Target, a bacterial protein of the polyketide cyclase / dehydrase and lipid transport family: MSCYNSVIVPAAIDDVWNEIRNFHRLDWGRPFITSVKAVGGLPGDCVGAKRVLNGAFEETLLDLDDANYSMQYSIDDGPEPVSQSSVSNYLGQIQLLPVTSDNTTFAQWMSEYTADDPQLVADFCNPIYAALLEALRDHFTAA

Starting nanobody (VHH), numbered sequentially along the chain: DVQLQASGGGSVQAGGSLRLSCVASQNNLGNYALGWYRQVPGSQRERVALILRSRIKYAGSVEGRFTISRDNAKNSIYLQMNNLKPEDSAVYYCRAASILDYWGQGTQVTVSS

Backbone model:
Amino acid sequence: MSCYNSVIVPAAIDDVWNEIRNFHRLDWGRPFITSVKAVGGLPGDCVGAKRVLNGAFEETLLDLDDANYSMQYSIDDGPEPVSQSSVSNYLGQIQLLPVTSDNTTFAQWMSEYTADDPQLVADFCNPIYAALLEALRDHFTAA
Amino acid sequence: DVQLQASGGGSVQAGGSLRLSCVASQNNLGNYALGWYRQVPGSQRERVALILRSRIKYAGSVEGRFTISRDNAKNSIYLQMNNLKPEDSAVYYCRAASILDYWGQGTQVTVSS
Repeated sequence: MSCYNSVIVPAAIDDVWNEIRNFHRLDWGRPFITSVKAVGGLPGDCVGAKRVLNGAFEETLLDLDDANYSMQYSIDDGPEPVSQSSVSNYLGQIQLLPVTSDNTTFAQWMSEYTADDPQLVADFCNPIYAALLEALRDHFTAA
Repeated sequence: DVQLQASGGGSVQAGGSLRLSCVASQNNLGNYALGWYRQVPGSQRERVALILRSRIKYAGSVEGRFTISRDNAKNSIYLQMNNLKPEDSAVYYCRAASILDYWGQGTQVTVSS
């Protein structure tokens, strides 16, 4: 089962990537991200870095590809229906691609997972990703 | 910031019924997983019921006896608890979870045999 969401960000791809590539920094995620707690001592650009978002979503950075503008992470635990007892192998990925015609960025947020109620998980997660992508776009729209 | 206010707890004899209510301070919870959890002293909170849009999930121990519902016009979720048993005695909490995660204050349910 999978999720897919996308948005156009009105900024050049390197500017967008530099804003999002630190796993521990989600300033762009306001007002939806209200806290980010780094766990385990690794920097946010280091594979294995762990974070807790809003005191509830526990995540691990699995891959960071600066050449291809791709970040992959796992959800290790979260609220129902994405708790460790309700989902397994939850992988999320953010991928940026350049829109060369106007020097903007196509941002997509994908996930795949196994769950006992896969549609309930998709109904929970897709609106979250859509909101966070909107926040990313809005972060670059001001000024 | 969402505040959740749970009410409707009390004491009841085994086989009886109670209806819990949880009122949210905001009306924009359509994308939230809304739920009821319960806790006895010394244990972790357990999910009793969850509703997201049209999808509903129950703990096996309450299925067929409890019904979760919501009234979006009143910003409320409910738990109708029928055929109550002494093992249903707990503090019940409502929760609204999306990217933001909110808990209500507990309401005590006590079922005497």

All structures and binding outcomes here were predicted from modelled interfaces, not measured.

## Variant 1: R55S, L100I

The binder's R55, in CDR2, formed a salt bridge with target D117 and lay against Q119 and L120. Its L100, in CDR3, only grazed target F32, T34 and N54. With R55S and L100I, the modelled interaction got much weaker, and both mutations were dropped. No reliable complex emerged. Serine lacks arginine's charge and reach, a plausible cause, although the two changes could not be separated.

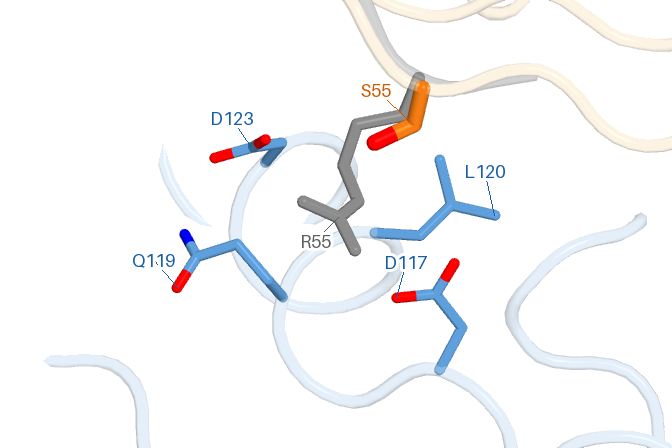
R55S near target D117, Q119, L120 and D123, with the old side chain gray, the new one orange and target residues blue. These views use one predicted model apiece and draw its polar contacts as dashes; a bond that most other predictions lack is treated as absent in the text.

## Variant 2: L52D, R55L

L52D changed a CDR2 leucine that rested on the target helix at L120, D123 and F124, while R55L replaced the partner of target D117. The pair underperformed badly in silico and was discarded. The binder's placement became uncertain. Aspartate probably suited neither the hydrophobic patch nor the like charge of D123, and leucine could not form a salt bridge.

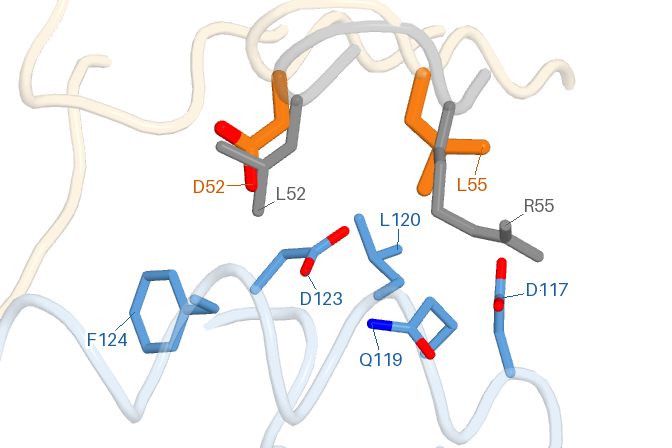
L52D and R55L beside target D117, Q119, L120, D123 and F124.

## Variant 3: L52N, R53D, R55N, I99A

L52N, R53D and R55N rewrote the CDR2 residues along the target helix, including R53, which was paired with target D123. I99A shortened a CDR3 side chain nestled among target F32, I33, F57 and I128, at a position whose backbone hydrogen-bonded to N54. Computed binding went down sharply, so the starting design stayed. No dependable pose was found, probably because hydrophobic contact and charge pairing were stripped away together.

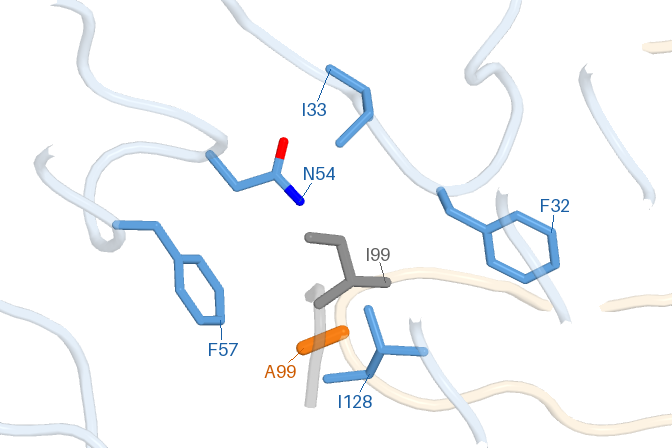
I99A among target F32, I33, N54, F57 and I128.

## Variant 4: N31G, I99L

N31G removed a CDR1 side chain touching target P127, and I99L swapped the isoleucine in the target's hydrophobic pocket for its isomer. This variant was predicted to destabilize the complex severely and was set aside. It had no well-defined binding mode. Leucine is equally hydrophobic but branches farther from the backbone, so the pocket may be selective for shape. The glycine could also have been responsible.

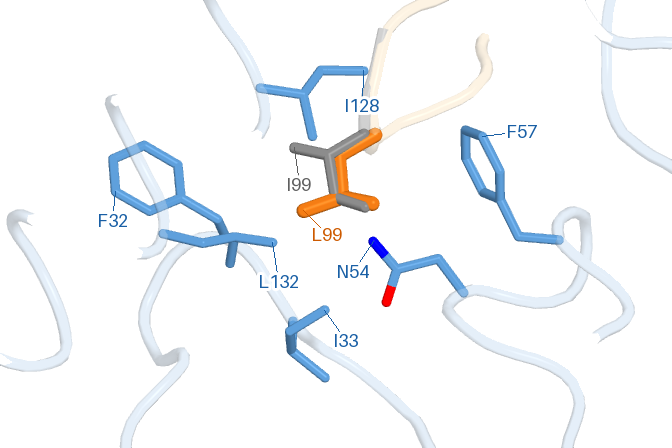
I99L with target F32, I33, N54, F57, I128 and L132.

## Variant 5: L50Y, L100F

L50Y and L100F put aromatic rings at two lightly engaged positions. The binder's L50, in CDR2, had skimmed target E80, P81 and L120, and L100 had skimmed F32, T34 and N54. The modelled interaction got stronger, and this became the best design so far.

Y50 now pressed against the residues that leucine had only brushed, and F100 settled on target F32. Elsewhere, binder R47 lay against target E80, and binder K57 gained a salt bridge to D117. The larger side chains probably filled loose space at the interface, though neither was tested alone.

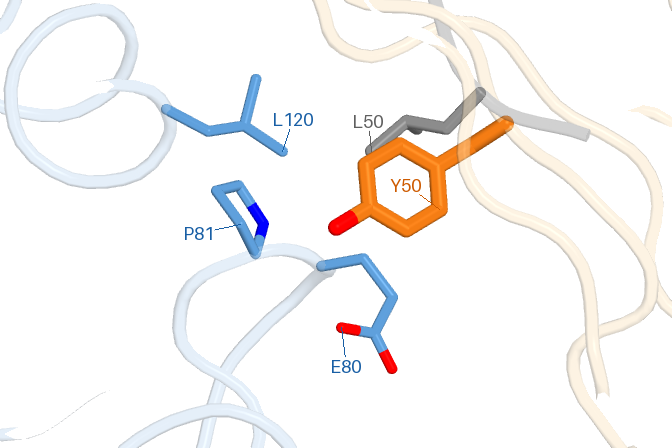
L50Y facing target E80, P81 and L120.

## Variant 6: L52I, K57L

L52I altered the binder's contact with target L120 and F124. K57L removed a CDR2 lysine that touched target L120 and paired with D117. Together they were expected to reduce affinity greatly, and neither was kept. The complex could not be modelled with confidence. Losing a positive charge beside an acidic loop was one possible reason, and a poor fit of isoleucine another.

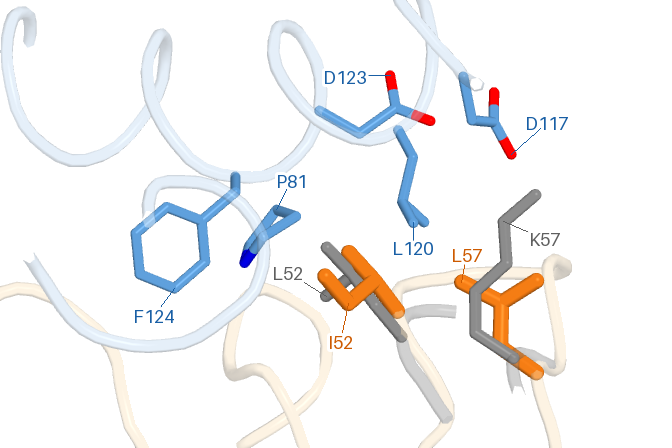
L52I and K57L near target P81, D117, L120, D123 and F124.

## Variant 7: N31D, F100R

N31D added a charge where the binder met target P127, and F100R replaced the ring resting on target F32. Computed binding went down, leaving variant 5 in place. D31 still touched P127, whereas R100 traded the F32 contact for a hydrogen bond to the backbone of target P31. That bond probably did not make up for the lost aromatic contact.

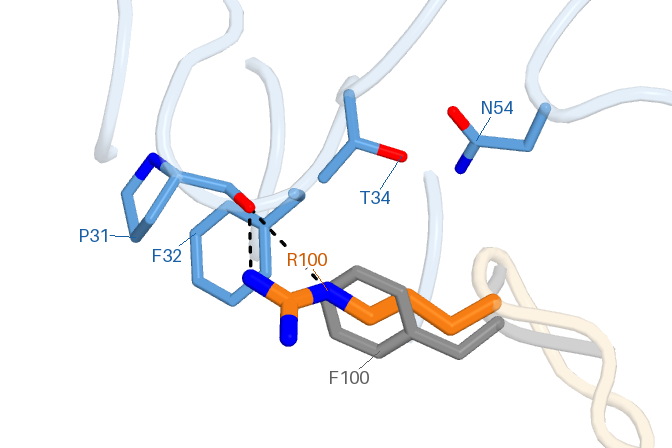
F100R beside target P31, F32, T34 and N54.

## Variant 8: A97E, S98Q, F100I, D101F

A97E, S98Q, F100I and D101F remodelled CDR3. A97 had contacted target P79, S98 had grazed F57, F124 and I128, F100 had rested on F32, and D101 had touched A56. The variant fell far short in silico and was not kept. Without a trustworthy pose the cause stayed open, but larger side chains at 97 and 98 may have crowded the loop around binder I99.

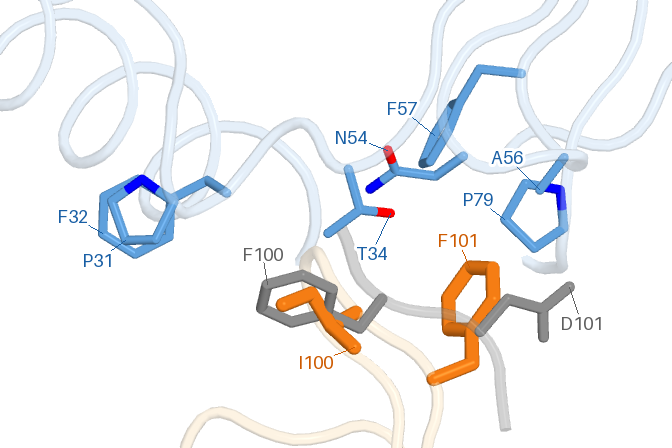
F100I and D101F with target P31, F32, T34, N54, A56, F57 and P79.

## Variant 9: Y50R, R55L

Y50R replaced the binder's ring over target E80, P81 and L120. R55L removed an arginine that, in the best design so far, bridged to both D117 and D123 of the target. A large drop in affinity was predicted, and both were rejected. No convincing complex formed in the model, suggesting that a positive charge at 50 could not stand in for the one at 55.

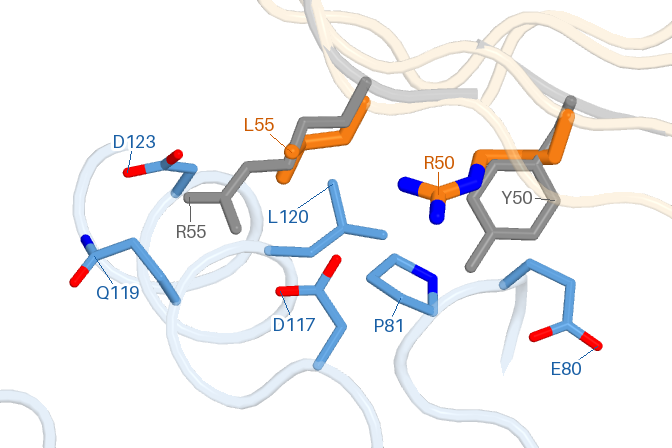
Y50R and R55L, laid onto the earlier design's pose, near target E80, P81, D117, Q119, L120 and D123.

## Variant 10: I99N, F100S

I99N and F100S made two CDR3 residues polar. I99 had sat against target F32, I33 and I128, and F100 against F32. The modelled interaction became far weaker, so variant 5 remained the base. The pose was unresolved. Asparagine and serine would give up water with little in return on this hydrophobic surface, which likely explained the loss.

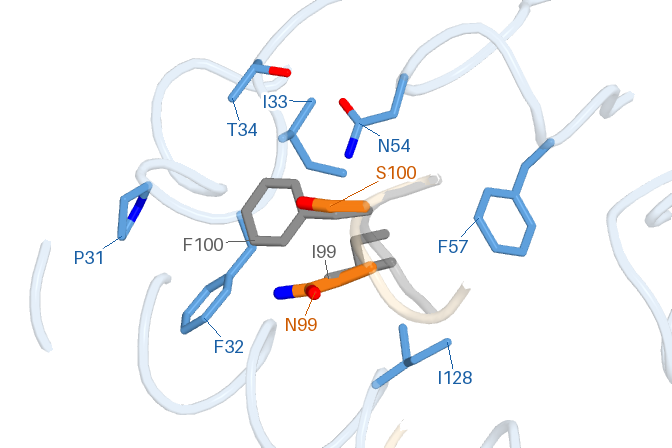
I99N and F100S, laid onto the earlier design's pose, with target P31, F32, I33, T34, N54, F57 and I128.

## Variant 11: A97F, F100Y

A97F enlarged the binder's alanine next to target P79, and F100Y added a hydroxyl to the ring on target F32. The pair was predicted to destabilize the complex strongly and was dropped. No reliable arrangement was found. The jump in size at 97 seemed the likelier problem, but the hydroxyl could not be ruled out.

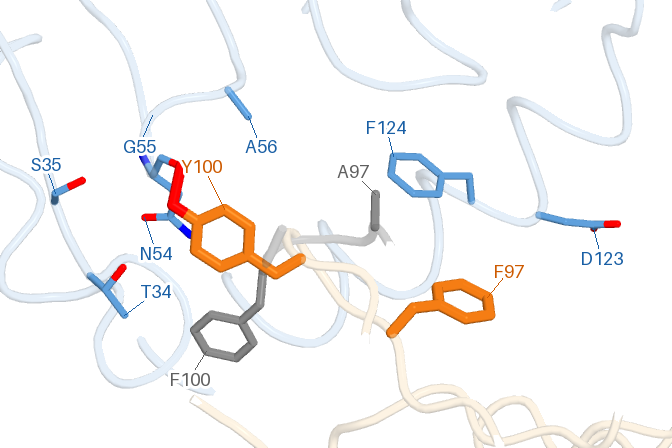
A97F and F100Y with target T34, N54, G55, A56, D123 and F124.

## Variant 12: L52Y, R53Y, R55S, I99L

L52Y, R53Y, R55S and I99L changed both main binding loops. L52 had contacted target L120 and F124, R53 had brushed D123 and P127, R55 had paired with D117 and D123, and I99 had occupied the pocket by F32. Computed binding dropped steeply, and nothing was carried forward. The docking was uncertain. R55S and I99L had each appeared in earlier large losses, so the tyrosines could not be judged.

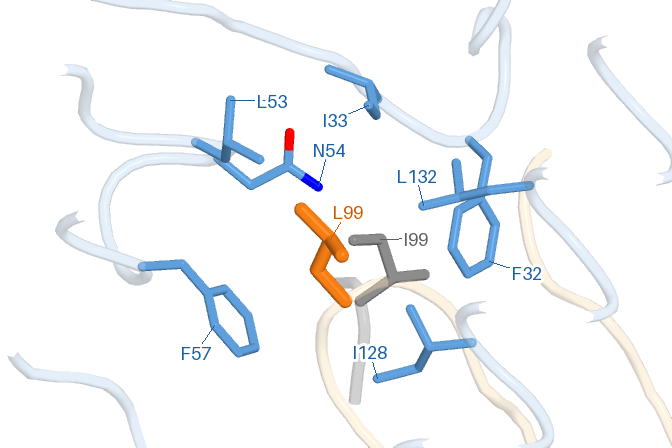
I99L surrounded by target F32, I33, L53, N54, F57, I128 and L132.

## Variant 13: N28G, L52V

N28G changed a CDR1 residue with no lasting target contact, and L52V trimmed the leucine on target L120 and F124. This variant outperformed variant 5 in silico and became the best design so far.

G28 still made no steady contact, but V52 touched target P81 and D123 as well as L120 and F124. Binder K57 left D117 and L120 for a salt bridge with target D116. The smaller valine may have let CDR2 sit more snugly against the helix, although an indirect effect of glycine on CDR1 was also possible.

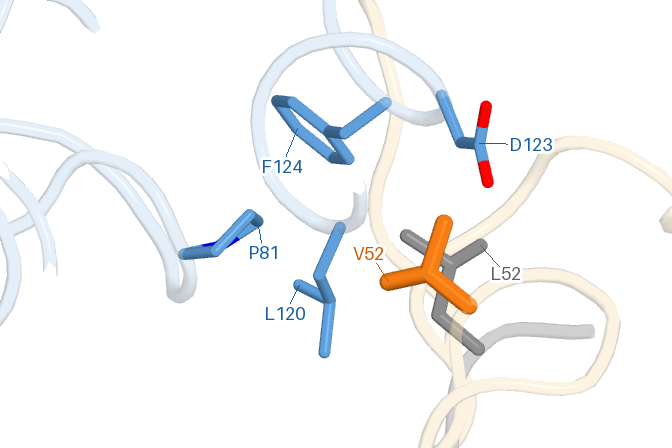
L52V against target P81, L120, D123 and F124.

## Variant 14: R95M, A97D

R95M and A97D altered two CDR3 residues that both lay against target P79. They were expected to reduce affinity substantially, and variant 13 was retained. The model gave no firm pose. Removing a positive charge and adding a negative one near target E80 may have caused repulsion, and alanine's spot may have had little room for anything larger.

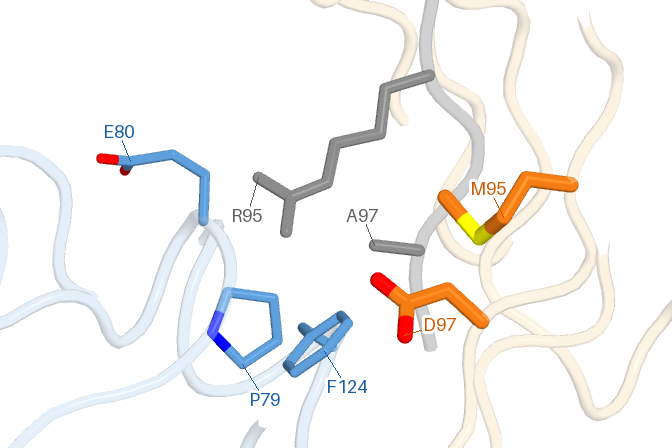
R95M and A97D near target P79, E80 and F124.

## Variant 15: Y50L, R55S

Y50L restored the original leucine where tyrosine had covered target E80, P81 and L120. R55S removed the arginine that paired with target D117 and touched Q119 and L120. The modelled interaction got much weaker, and the pair was discarded.

This time the contacts could be read. L50 kept only L120, while S55 touched L120 and hydrogen-bonded to D123. Binder F100 gained target T34, but K57 lost its bridge to D116. The serine's hydrogen bond was probably a poor substitute for the charge pairing along this acidic stretch.

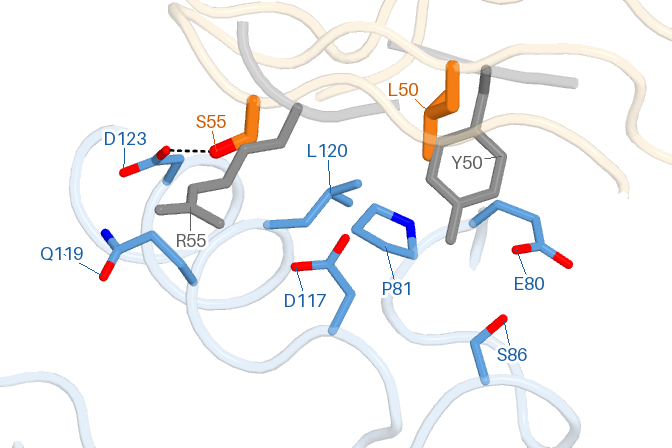
Y50L and R55S with target E80, P81, S86, D117, Q119, L120 and D123.

## Variant 16: Y50S, R53Y, R55P, I99F

Y50S, R53Y and R55P replaced the CDR2 residues facing target E80 and P81, D123, and D117, respectively. I99F put a ring where isoleucine had met target F32, I33, F57 and I128. The variant underperformed by a wide margin in silico and was abandoned. No credible pose remained. Proline may have distorted CDR2 besides removing its salt bridge to D117, and phenylalanine may have overfilled the pocket.

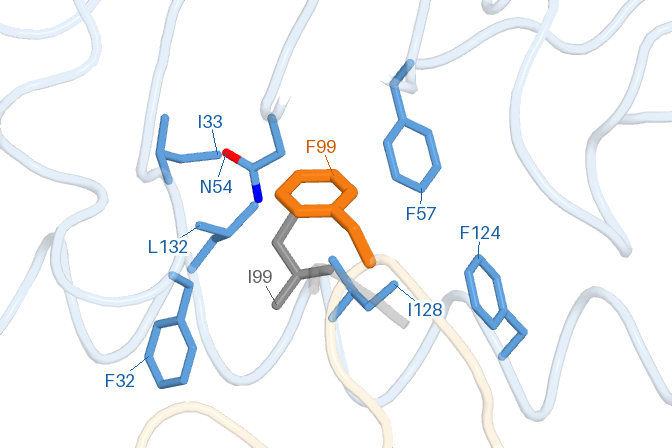
I99F among target F32, I33, N54, F57, F124, I128 and L132.

## Variant 17: N31D, Y50L, I56V, D101M

N31D and Y50L revisited the binder positions touching target P127 and the E80, P81 and L120 patch. I56V shortened a CDR2 residue that grazed target L120, and D101M replaced a CDR3 residue that grazed target A56. Computed binding went up, and all four mutations entered the best design so far.

D31 kept P127, L50 contacted E80 and P81, V56 still skimmed L120, and M101 lightly met P79. Binder K57 exchanged its D116 bridge for a hydrogen bond to target S86, R95 moved from P79 to a hydrogen bond with the E80 backbone, and F100 added T34. Binder Y37 lost contact with E80.

The gain may have come from this resettling, but no single mutation could be credited. N31D and Y50L were evidently tolerable here, which pointed to F100R and R55S as the likelier culprits in variants 7 and 15.

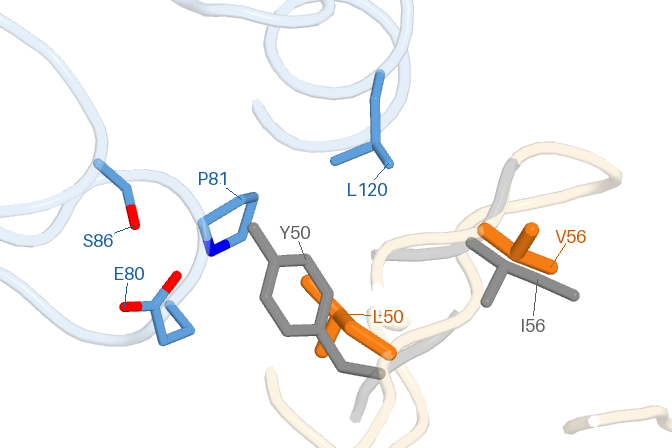
Y50L and I56V near target E80, P81, S86 and L120.

## Variant 18: A33I, L50R, I99T, F100Y

A33I enlarged a CDR1 alanine against target F124, and L50R put a charge by target E80 and P81. I99T and F100Y added hydroxyls where the binder met the hydrophobic pocket and target F32 and T34. The set was predicted to destabilize the complex markedly and was not adopted. The binding mode was unclear. Threonine branches like isoleucine but is smaller and polar, so it may have filled the pocket poorly, though any of the four could have contributed.

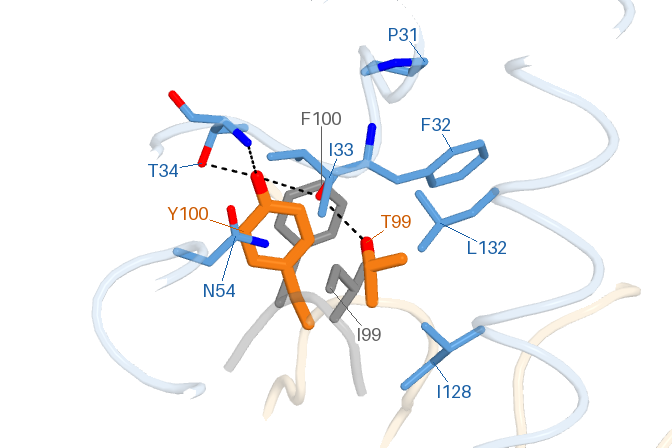
I99T and F100Y with target P31, F32, I33, T34, N54, I128 and L132.

## Final design and what the predictions favored

Variant 17 was the best overall, with a confidently modelled interface and far stronger predicted binding than the start. It carried N28G, N31D, L52V, I56V, L100F and D101M, with position 50 back at leucine.

Final sequence: DVQLQASGGGSVQAGGSLRLSCVASQNGLGDYALGWYRQVPGSQRERVALIVRSRVKYAGSVEGRFTISRDNAKNSIYLQMNNLKPEDSAVYYCRAASIFMYWGQGTQVTVSS

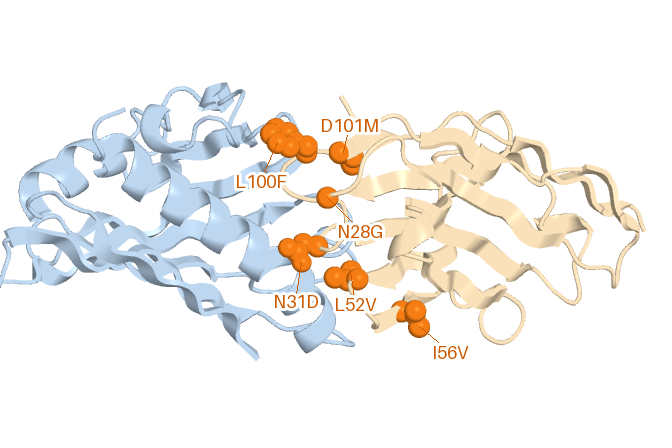
The final complex, with the target pale blue, the binder pale orange and the side chains that differ from the start as orange spheres.

The predictions favored two anchors on the binder. One was I99, set among target F32, I33, F57 and I128, with a backbone hydrogen bond to N54. The other was R55, paired with target D117 and lying along Q119 and L120. Every variant that replaced either suffered a large predicted loss, although always alongside other mutations.

Around those anchors, the models favored phenylalanine at binder position 100 over target F32, a compact valine at 52 against the helix at L120 and F124, and leucine or tyrosine at 50 over E80 and P81. Alanine remained at 33 and 97, facing F124 and P79. The basic residues R47, K57 and R95 gathered around target E80, where K57 formed a salt bridge in the final model, and R53 stayed beside D123. Positions 28, 31, 56 and 101 accepted change.

On these predictions, the changes to avoid were removing the arginine at 55, reshaping the side chain at 99 even to leucine, enlarging or charging 97, placing arginine at 50, and putting polar side chains at 52 or 100.